Engineer: The target is the ribonuclease VapC, with this sequence: MSYLLDTNVVSELRKPEHRADPGVRAWIASRAPSDLHLSVLTIMEIEIGIGRLGRRDSLQAARLRAWLNDVVLTVFAGRILPLDLAVARRAAQLHVPDPRPERDAMIAATASVHGLTVVTRNVKDFDPLHVAIIDPWTTHERR

The starting design is a 73-residue minibinder: DDEDDEEDFEARSFLLYLLLKGQATEATEPVITRRVLRRAFRLMKRARRANPGMTPEEMNQLLIDFWREEVRQ

Backbone model:
């Protein structure tokens, strides 16, 4: 089983152990790393967050940038999925009959094209998009 | 501050831990210590300085090779 991690999951994994949700950490730790994927959209969202933080707290922004560049890109090398033509065409189908927020449609389309389960805290945002979803904050797969 | 350094280390370490843990064989579950993770981060730092154009894929493989050598010892 392969998974696409939504940005909120990746952000949780940045937290030190005592502040992170233990269920999320346990769920992620029970997966083979090769089963875990990111969208380039998640990279963009993290970069936006780094830029916003840098206006208020340059030290923490530098730490977040180092985490992204030194750890996230390395660990997920080869598993950061593009917003390509196939994804764009699938996302368009998700906007009919009802328009959807662009980011949610792009994430769901990426998951659909690649046969992935979306891992997210925001289940309600993805329910209308008819993709497989896991919420690691509430799942009972914890050990 | 030592507490801030510890929290930064923890925040950076979990994904690296997962990468290395994924290299374990079924026969044994190797222990990935904090010392090993600190050594891995130092290796990454040195590798980037020596080759600023190193790709994430190349760094990923370097870390896998590092861990396999650590397990042998």
């Amino acid at each position: 089983m392969s998974y696409l991690l939504d940005t909120n999951v990746v952000s949780e994994l940045r937290k030190p152990e005592h502040r992170a949700d233990p269920g999320v950490r346990a769920w992620i730790a029970s997966r083979a790393p090769s089963d875990l994927h990111l969208s380039v959209l998640t990279i963009m969202e993290i970069e936006i967050g780094i830029g916003r933080l840098g206006r208020r707290d340059s030290l923490q922004a530098a730490r977040l940038r180092a985490w992204l560049n030194d750890v996230v890109l390395t660990v997920f090398a080869g598993r950061i999925l593009p917003l390509d033509l196939a994804v764009a065409r699938r996302a368009a189908q998700l906007h009919v009959p009802d328009p959807r927020p662009e980011r949610d449609a792009m994430i769901a389309a990426t998951a659909s094209v690649h046969g992935l389960t979306v891992v997210t805290r925001n289940v309600k945002d993805f329910d209308p998009l008819h993709v497989a979803i896991i919420d690691p904050w509430t799942t009972h797969e914890r050990r | 501050d030592d507490e801030d350094d510890e929290e930064d280390f923890e925040a950076r370490s979990f994904l690296l831990y997962l990468l290395l843990k994924g290299q374990a064989t079924e026969a044994t579950e190797p222990v990935i210590t904090r010392r090993v993770l600190r050594r891995a981060f130092r290796l990454m730092k040195r590798a980037r300085r020596a080759n600023p154009g190193m790709t994430p894929e190349e760094m990923n493989q370097l870390l896998i090779d590092f861990w396999r050598e650590e397990v042998r010892q």

How does it sit?

Analyst: Every structure and outcome here comes from computed predictions, with no laboratory measurement behind it. The binder's first helix lays Phe14, Leu15, Leu18 and Leu19 across a largely hydrophobic target surface that includes Leu13, Ile28, Trp67, Val71 and Val75. From the second helix, Arg48 forms a salt bridge with target Asp70. The third helix rests on target Leu73, Thr74 and Ala77.

Engineer: What does Phe14Arg + Gly22Phe + Arg48His + Asn60Lys do?

Analyst: This mutant is a far poorer predicted binder, with no reliable placement on the target. It puts a charge where Phe14 lay against target Leu13, Arg25 and Ile28, and removes the arginine that paired with target Asp70. Either could hurt, but the four replacements cannot be separated.

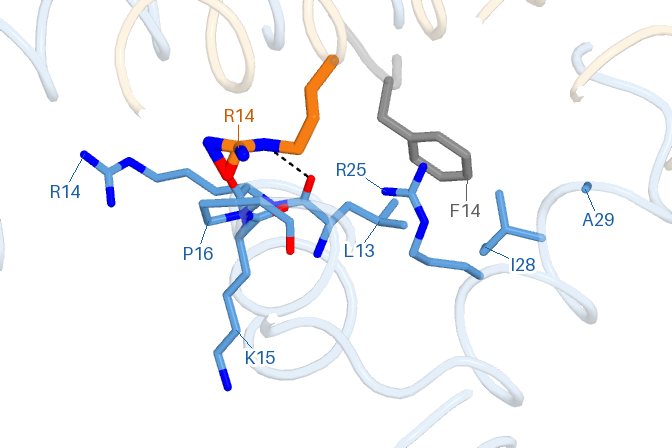
Phe14Arg near target Leu13, Arg25 and Ile28, with the old side chain gray, the new one orange and target residues blue. These views use one predicted model apiece and draw its polar contacts as dashes; a bond that most other predictions lack is treated as absent in the text.

Engineer: And Ala11Asp + Arg12Gln?

Analyst: It outperforms the start in silico and becomes the incumbent. Asp11 adds a salt bridge to target Arg14, while Gln12 trades the bridge with target Asp70 for packing on Val71. Binder Glu7 and Asp8 also pair with target Arg63, so better charge matching may contribute.

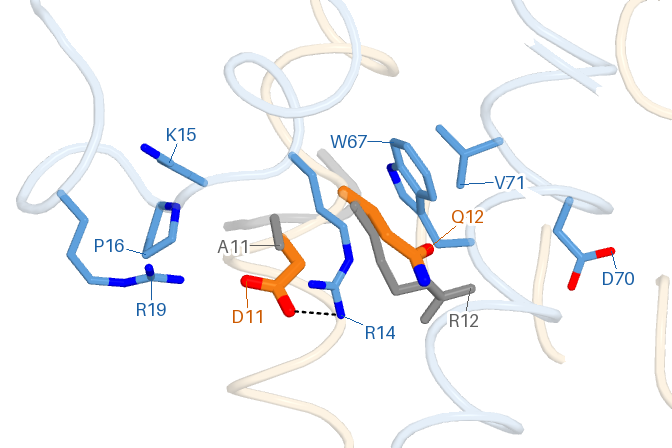
Ala11Asp and Arg12Gln near target Arg14, Asp70 and Val71.

Engineer: What about Phe14Leu + Glu57His?

Analyst: Together they are expected to hurt badly. Leu14 touches target Arg25, Ile28 and Ala29 but misses Leu13, which the ring reached. His57, in the third helix, settles on target Ala77, evidently without compensating.

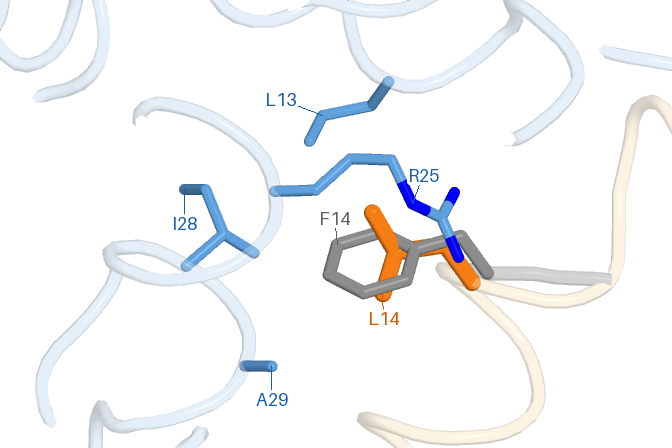
Phe14Leu with target Leu13, Arg25, Ile28 and Ala29.

Engineer: How does Glu7Ile + Gly22Trp + Met44Phe + Met59Gln fare?

Analyst: It underperforms heavily in silico, and its position becomes uncertain. Glu7 had paired with target Arg63, Met44 had packed on target Asp70 and Val71, and Met59 on Thr74. Tryptophan also adds bulk where glycine grazed target Pro33, so there are several suspects.

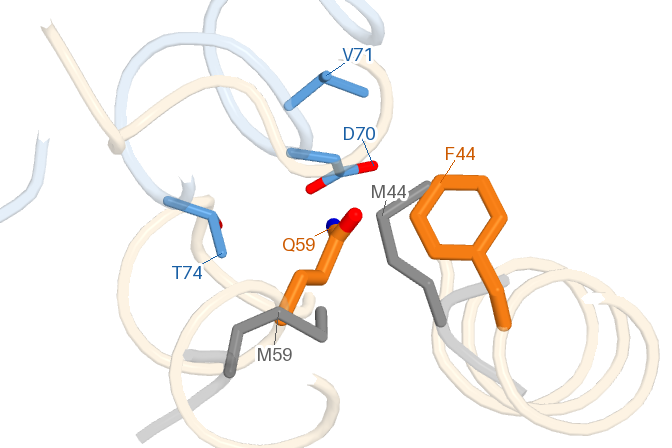
Met44Phe and Met59Gln, laid onto the earlier design's pose, near target Asp70, Val71 and Thr74.

Engineer: Glu10Trp + Gln12Arg?

Analyst: That pair is computed to be strongly unfavorable. Trp10 only brushes target Glu17 and Arg25, and the restored Arg12 makes glancing contacts where glutamine packed on target Val71. Neither large side chain seems to find a snug fit.

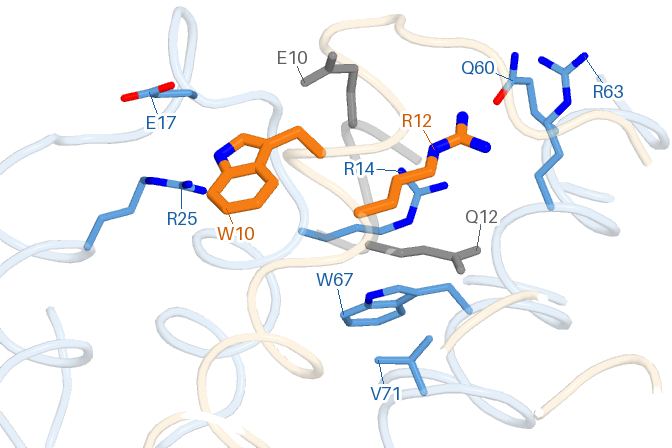
Glu10Trp and Gln12Arg near target Glu17, Arg25, Arg63, Trp67 and Val71.

Engineer: What happens with Gly22Ile + Arg48Leu?

Analyst: Predicted binding is much poorer, and no dependable pose emerges. Leucine cannot replace the salt bridge from Arg48 to target Asp70, and a branched side chain at position 22 may crowd the area near target Pro33.

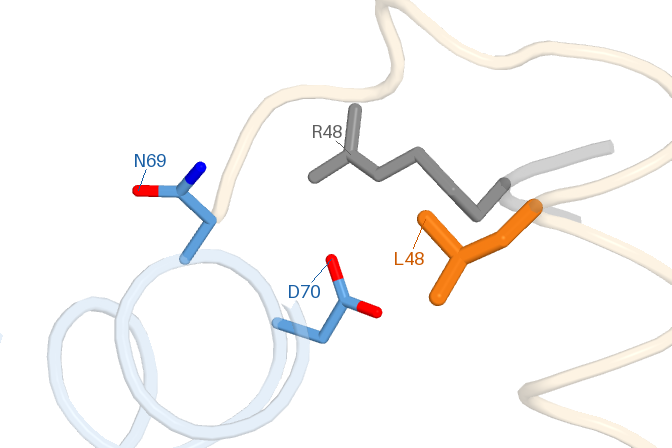
Arg48Leu beside target Asn69 and Asp70.

Engineer: Take Glu10Asp + Asp11His + Tyr17Arg + Lys21Leu.

Analyst: This mutant falls far below the incumbent in silico, with its docking unresolved. It gives up the acid paired with target Arg14 and the lysine that hydrogen-bonded to the backbone of target Ala29 and Arg31. Positions 10 and 17 had only marginal contacts, though that does not clear them.

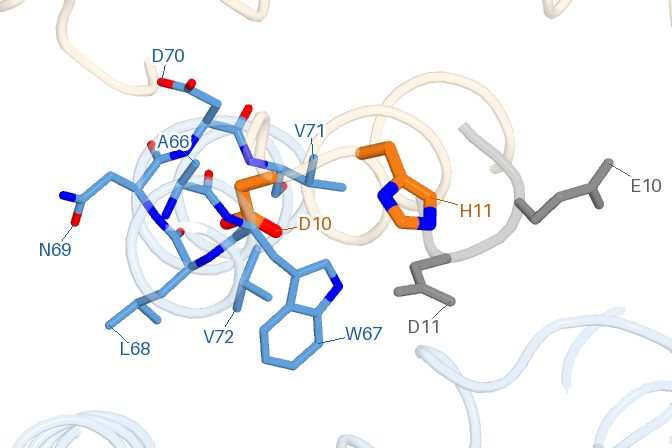
Asp11His and Glu10Asp, laid onto the earlier design's pose, with target Trp67, Asp70 and Val71.

Engineer: And Leu18Gly + Pro56Gln?

Analyst: They are expected to hurt severely, leaving no trustworthy pose. Leu18 had packed on target Ile28, and Pro56 on target Leu73. Glycine removes a hydrophobic side chain and tends to destabilize helices, which is one plausible cause.

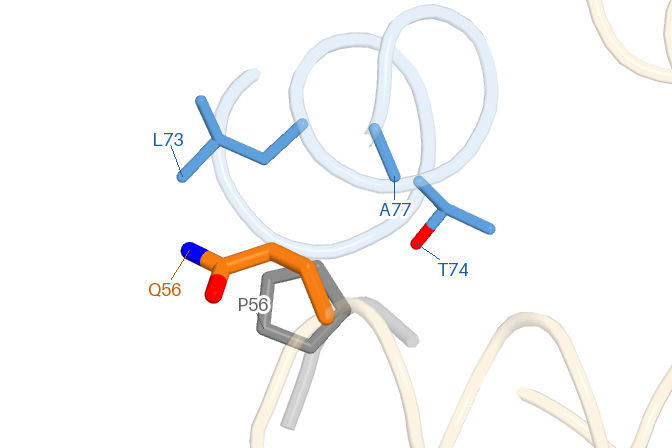
Pro56Gln near target Leu73, Thr74 and Ala77.

Engineer: What about Leu20Phe + Asn60Gln?

Analyst: This is a better predicted binder and the new incumbent. Gln60 keeps asparagine's hydrogen bond to the backbone of target Thr74, and position 20 has no lasting target contact before or after. Binder Leu15 gains target Val72 while Leu19 loses Thr74, but the contacts do not really explain the gain.

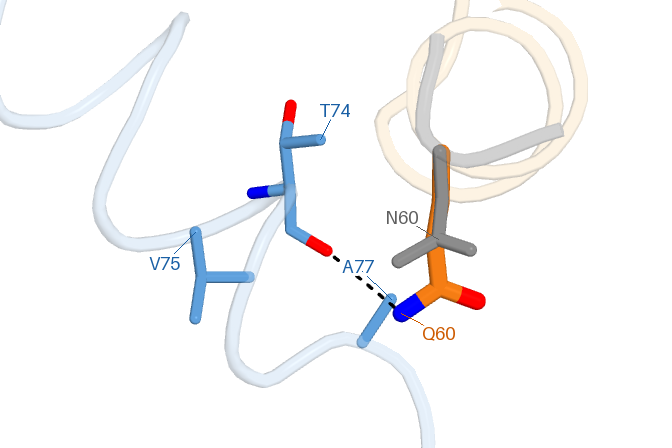
Asn60Gln near target Thr74, Val75 and Ala77.

Engineer: How about Phe14Leu + Glu57Gln?

Analyst: The computed effect is strongly unfavorable. Leu14 keeps only target Arg25, losing Leu13 and Ile28, and binder Leu19 slips off target Val75. Gln57 skims target Ala77 just as glutamate did, which points toward the missing ring as the problem.

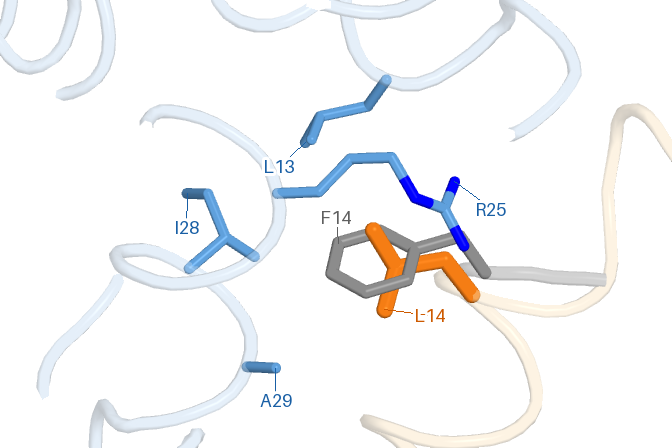
Phe14Leu alongside target Leu13, Arg25, Ile28 and Ala29.

Engineer: Glu10Leu + Asp11Thr?

Analyst: Predicted binding is essentially unchanged, so the incumbent stays. Leu10 packs on target Pro16, and Thr11 still touches target Arg14 without the salt bridge. Either that bridge matters little or the new packing offsets its loss.

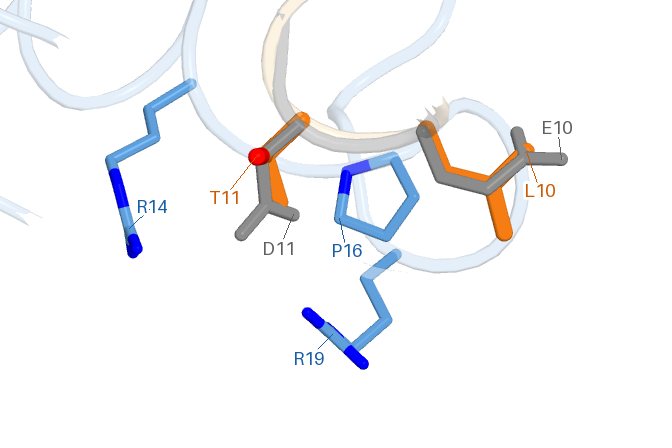
Glu10Leu and Asp11Thr near target Arg14, Pro16 and Arg19.

Engineer: What does Phe14Leu + Leu18Arg + Arg48Phe + Glu57Leu do?

Analyst: It is a far poorer predicted binder that finds no convincing seat. The ring at position 14 and the bridge to target Asp70 both go, and a charge replaces the leucine that lay on target Ile28. Any of these could be responsible.

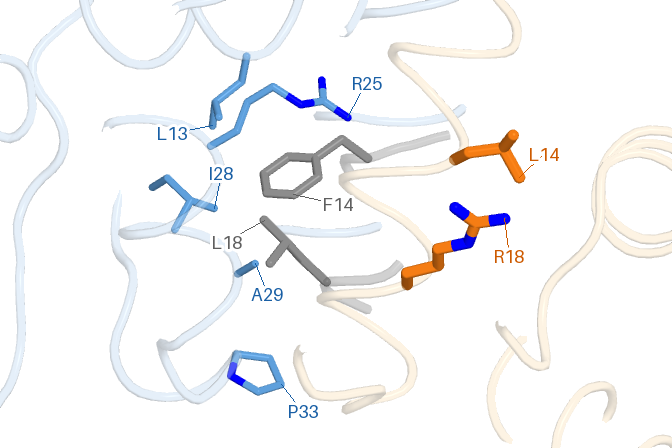
Phe14Leu and Leu18Arg with target Leu13, Arg25, Ile28 and Pro33.

Engineer: And Leu15Trp + Arg48Tyr?

Analyst: The mutant underperforms by a wide margin in silico. Trp15 keeps leucine's partners, adds target Val10, Val75 and Phe76, and hydrogen-bonds to the backbone of target Leu13. Tyr48 hydrogen-bonds to target Thr74 but cannot form the salt bridge with Asp70, and binder Leu19 leaves target Val75. The lost charge or an oversized ring may outweigh the extra contacts.

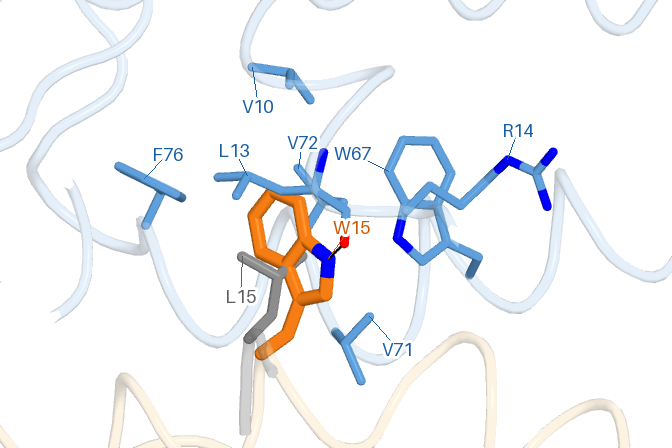
Leu15Trp among target Val10, Leu13, Trp67, Val71 and Phe76.

Engineer: What about Asp4Arg + Asp11Ala + Gln12Ala + Glu57Gln?

Analyst: The set is computed to be favorable and becomes the incumbent. Arg4 loses aspartate's salt bridge to target Arg63 but makes a backbone hydrogen bond with it, despite the like charges. Ala11 gives up target Arg14 and hydrogen-bonds through its backbone to target Trp67. Ala12 stays on target Val71, and Gln57 packs on Ala77. Small side chains may let the first helix sit closer, although no single replacement can take the credit.

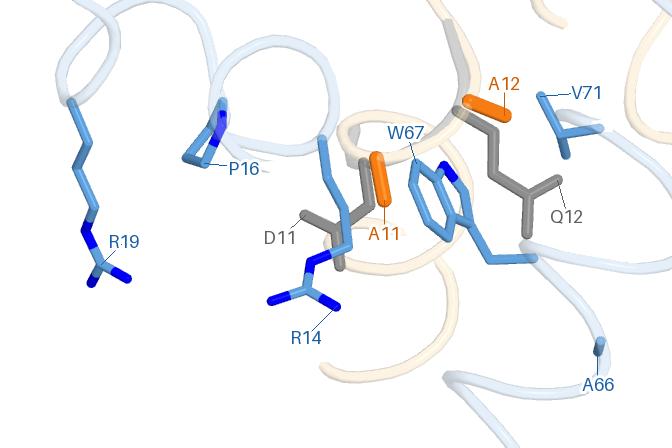
Asp11Ala and Gln12Ala near target Arg14, Trp67 and Val71.

Engineer: Arg4Leu + Glu7Pro?

Analyst: In silico it ties with the incumbent, which remains. Both positions lose their contacts with target Arg63, including the Glu7 salt bridge. That suggests these contacts near the binder's N-terminus contribute little.

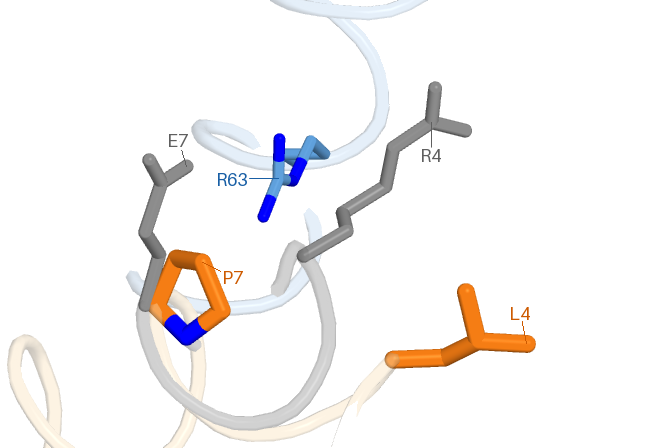
Arg4Leu and Glu7Pro near target Arg63, with the old binder laid onto the new pose.

Engineer: How does Leu18Ile + Thr28Asn fare?

Analyst: It is computed to be neutral and is not kept. Ile18 holds on to target Ile28 and adds Pro33, so a similar hydrophobic side chain seems to serve. Binder position 28 lies in a loop and makes no sustained target contact as either residue.

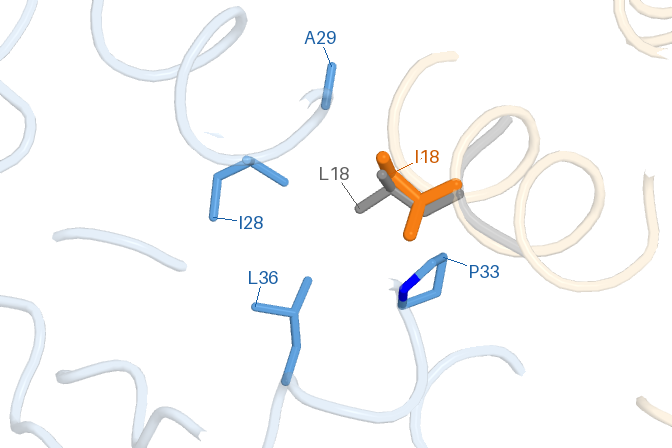
Leu18Ile with target Ile28, Ala29, Pro33 and Leu36.

Engineer: And Leu15Phe + Leu16Phe?

Analyst: No real change is expected, and the leucines stay. Phe15 extends to target Val10, Arg14, Val72 and Val75, and Phe16 packs on target Val71 and Val75, while binder Met44 loses Val71. The surface accepts these rings without rewarding them.

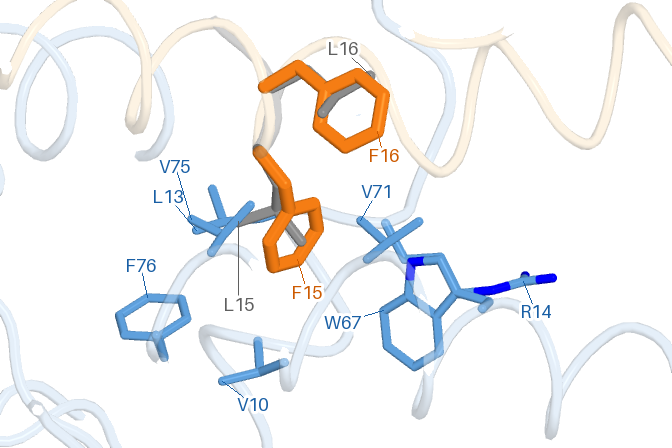
Leu15Phe and Leu16Phe near target Leu13, Trp67, Val71, Val75 and Phe76.

Engineer: What about Glu3Asp + Ser13Lys + Trp67Tyr + Arg68Gln?

Analyst: It predicts about as well as the incumbent and does not displace it. Lys13 gains a salt bridge to target Glu17, with no evident net benefit. Binder positions 3, 67 and 68 stay out of steady contact with the target.

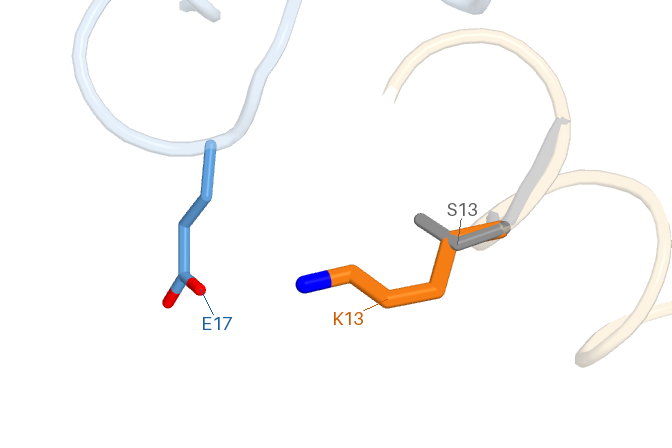
Ser13Lys beside target Glu17.

Engineer: What does Arg4Tyr + Leu15Thr + Leu19Trp + Met59Ser do?

Analyst: It is expected to hurt greatly. Thr15 touches target Val71 and Val75 but loses Leu13, Trp67 and Phe76. Tyr4 packs on target Leu59 and Arg63, while Trp19 and Ser59 keep target Val75 and Thr74, respectively. A small polar residue in the hydrophobic center is the likeliest cause, though it is not isolated.

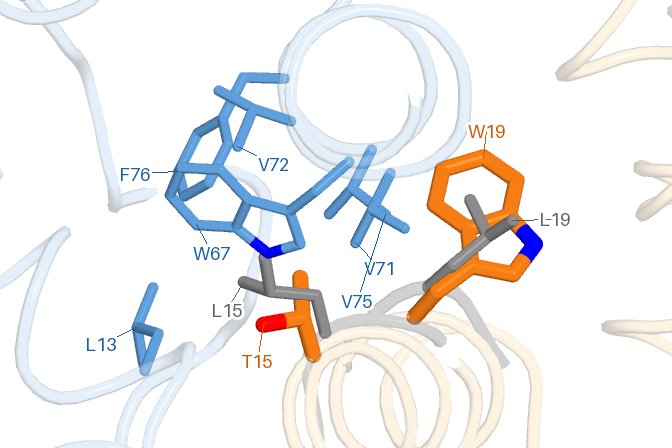
Leu15Thr and Leu19Trp near target Leu13, Trp67, Val71, Val75 and Phe76.

Engineer: Which design comes out best overall?

Analyst: The one carrying Asp4Arg + Arg12Ala + Leu20Phe + Glu57Gln + Asn60Gln relative to the start, with position 11 back at alanine. It is a far better predicted binder than the start, and its interface is modelled with confidence. Its sequence is: DDERDEEDFEAASFLLYLLFKGQATEATEPVITRRVLRRAFRLMKRARRANPGMTPQEMQQLLIDFWREEVRQ

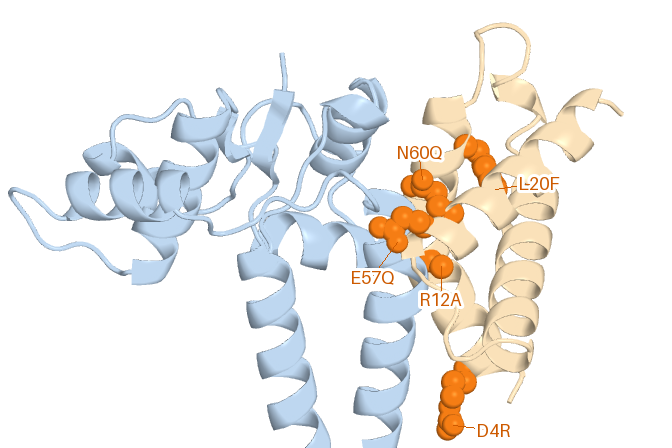
The final complex, with the target pale blue, the binder pale orange and side chains that differ from the start as orange spheres.

Engineer: So what does this target want from a binder?

Analyst: The predictions favor a hydrophobic face on the first helix. That means phenylalanine at 14 against target Leu13 and Ile28, leucine or phenylalanine at 15 against target Trp67, Val71 and Phe76, leucine or isoleucine at 18, and Leu19 on target Val75. Alanines suit positions 11 and 12, though 11 also accepts aspartate or threonine.

Around that face, they favor keeping Arg48 paired with target Asp70, Lys21 and Gln60 bonded to the target backbone, and Met44, Pro56, Gln57 and Met59 packed along the target stretch from Asp70 to Ala77.

They argue against shrinking Phe14, putting polar residues or glycine at 15 or 18, enlarging Gly22 and replacing Arg48. Each such mutant is a far poorer predicted binder, though all carry other replacements too. Extra rings and peripheral salt bridges bring no dependable predicted gain.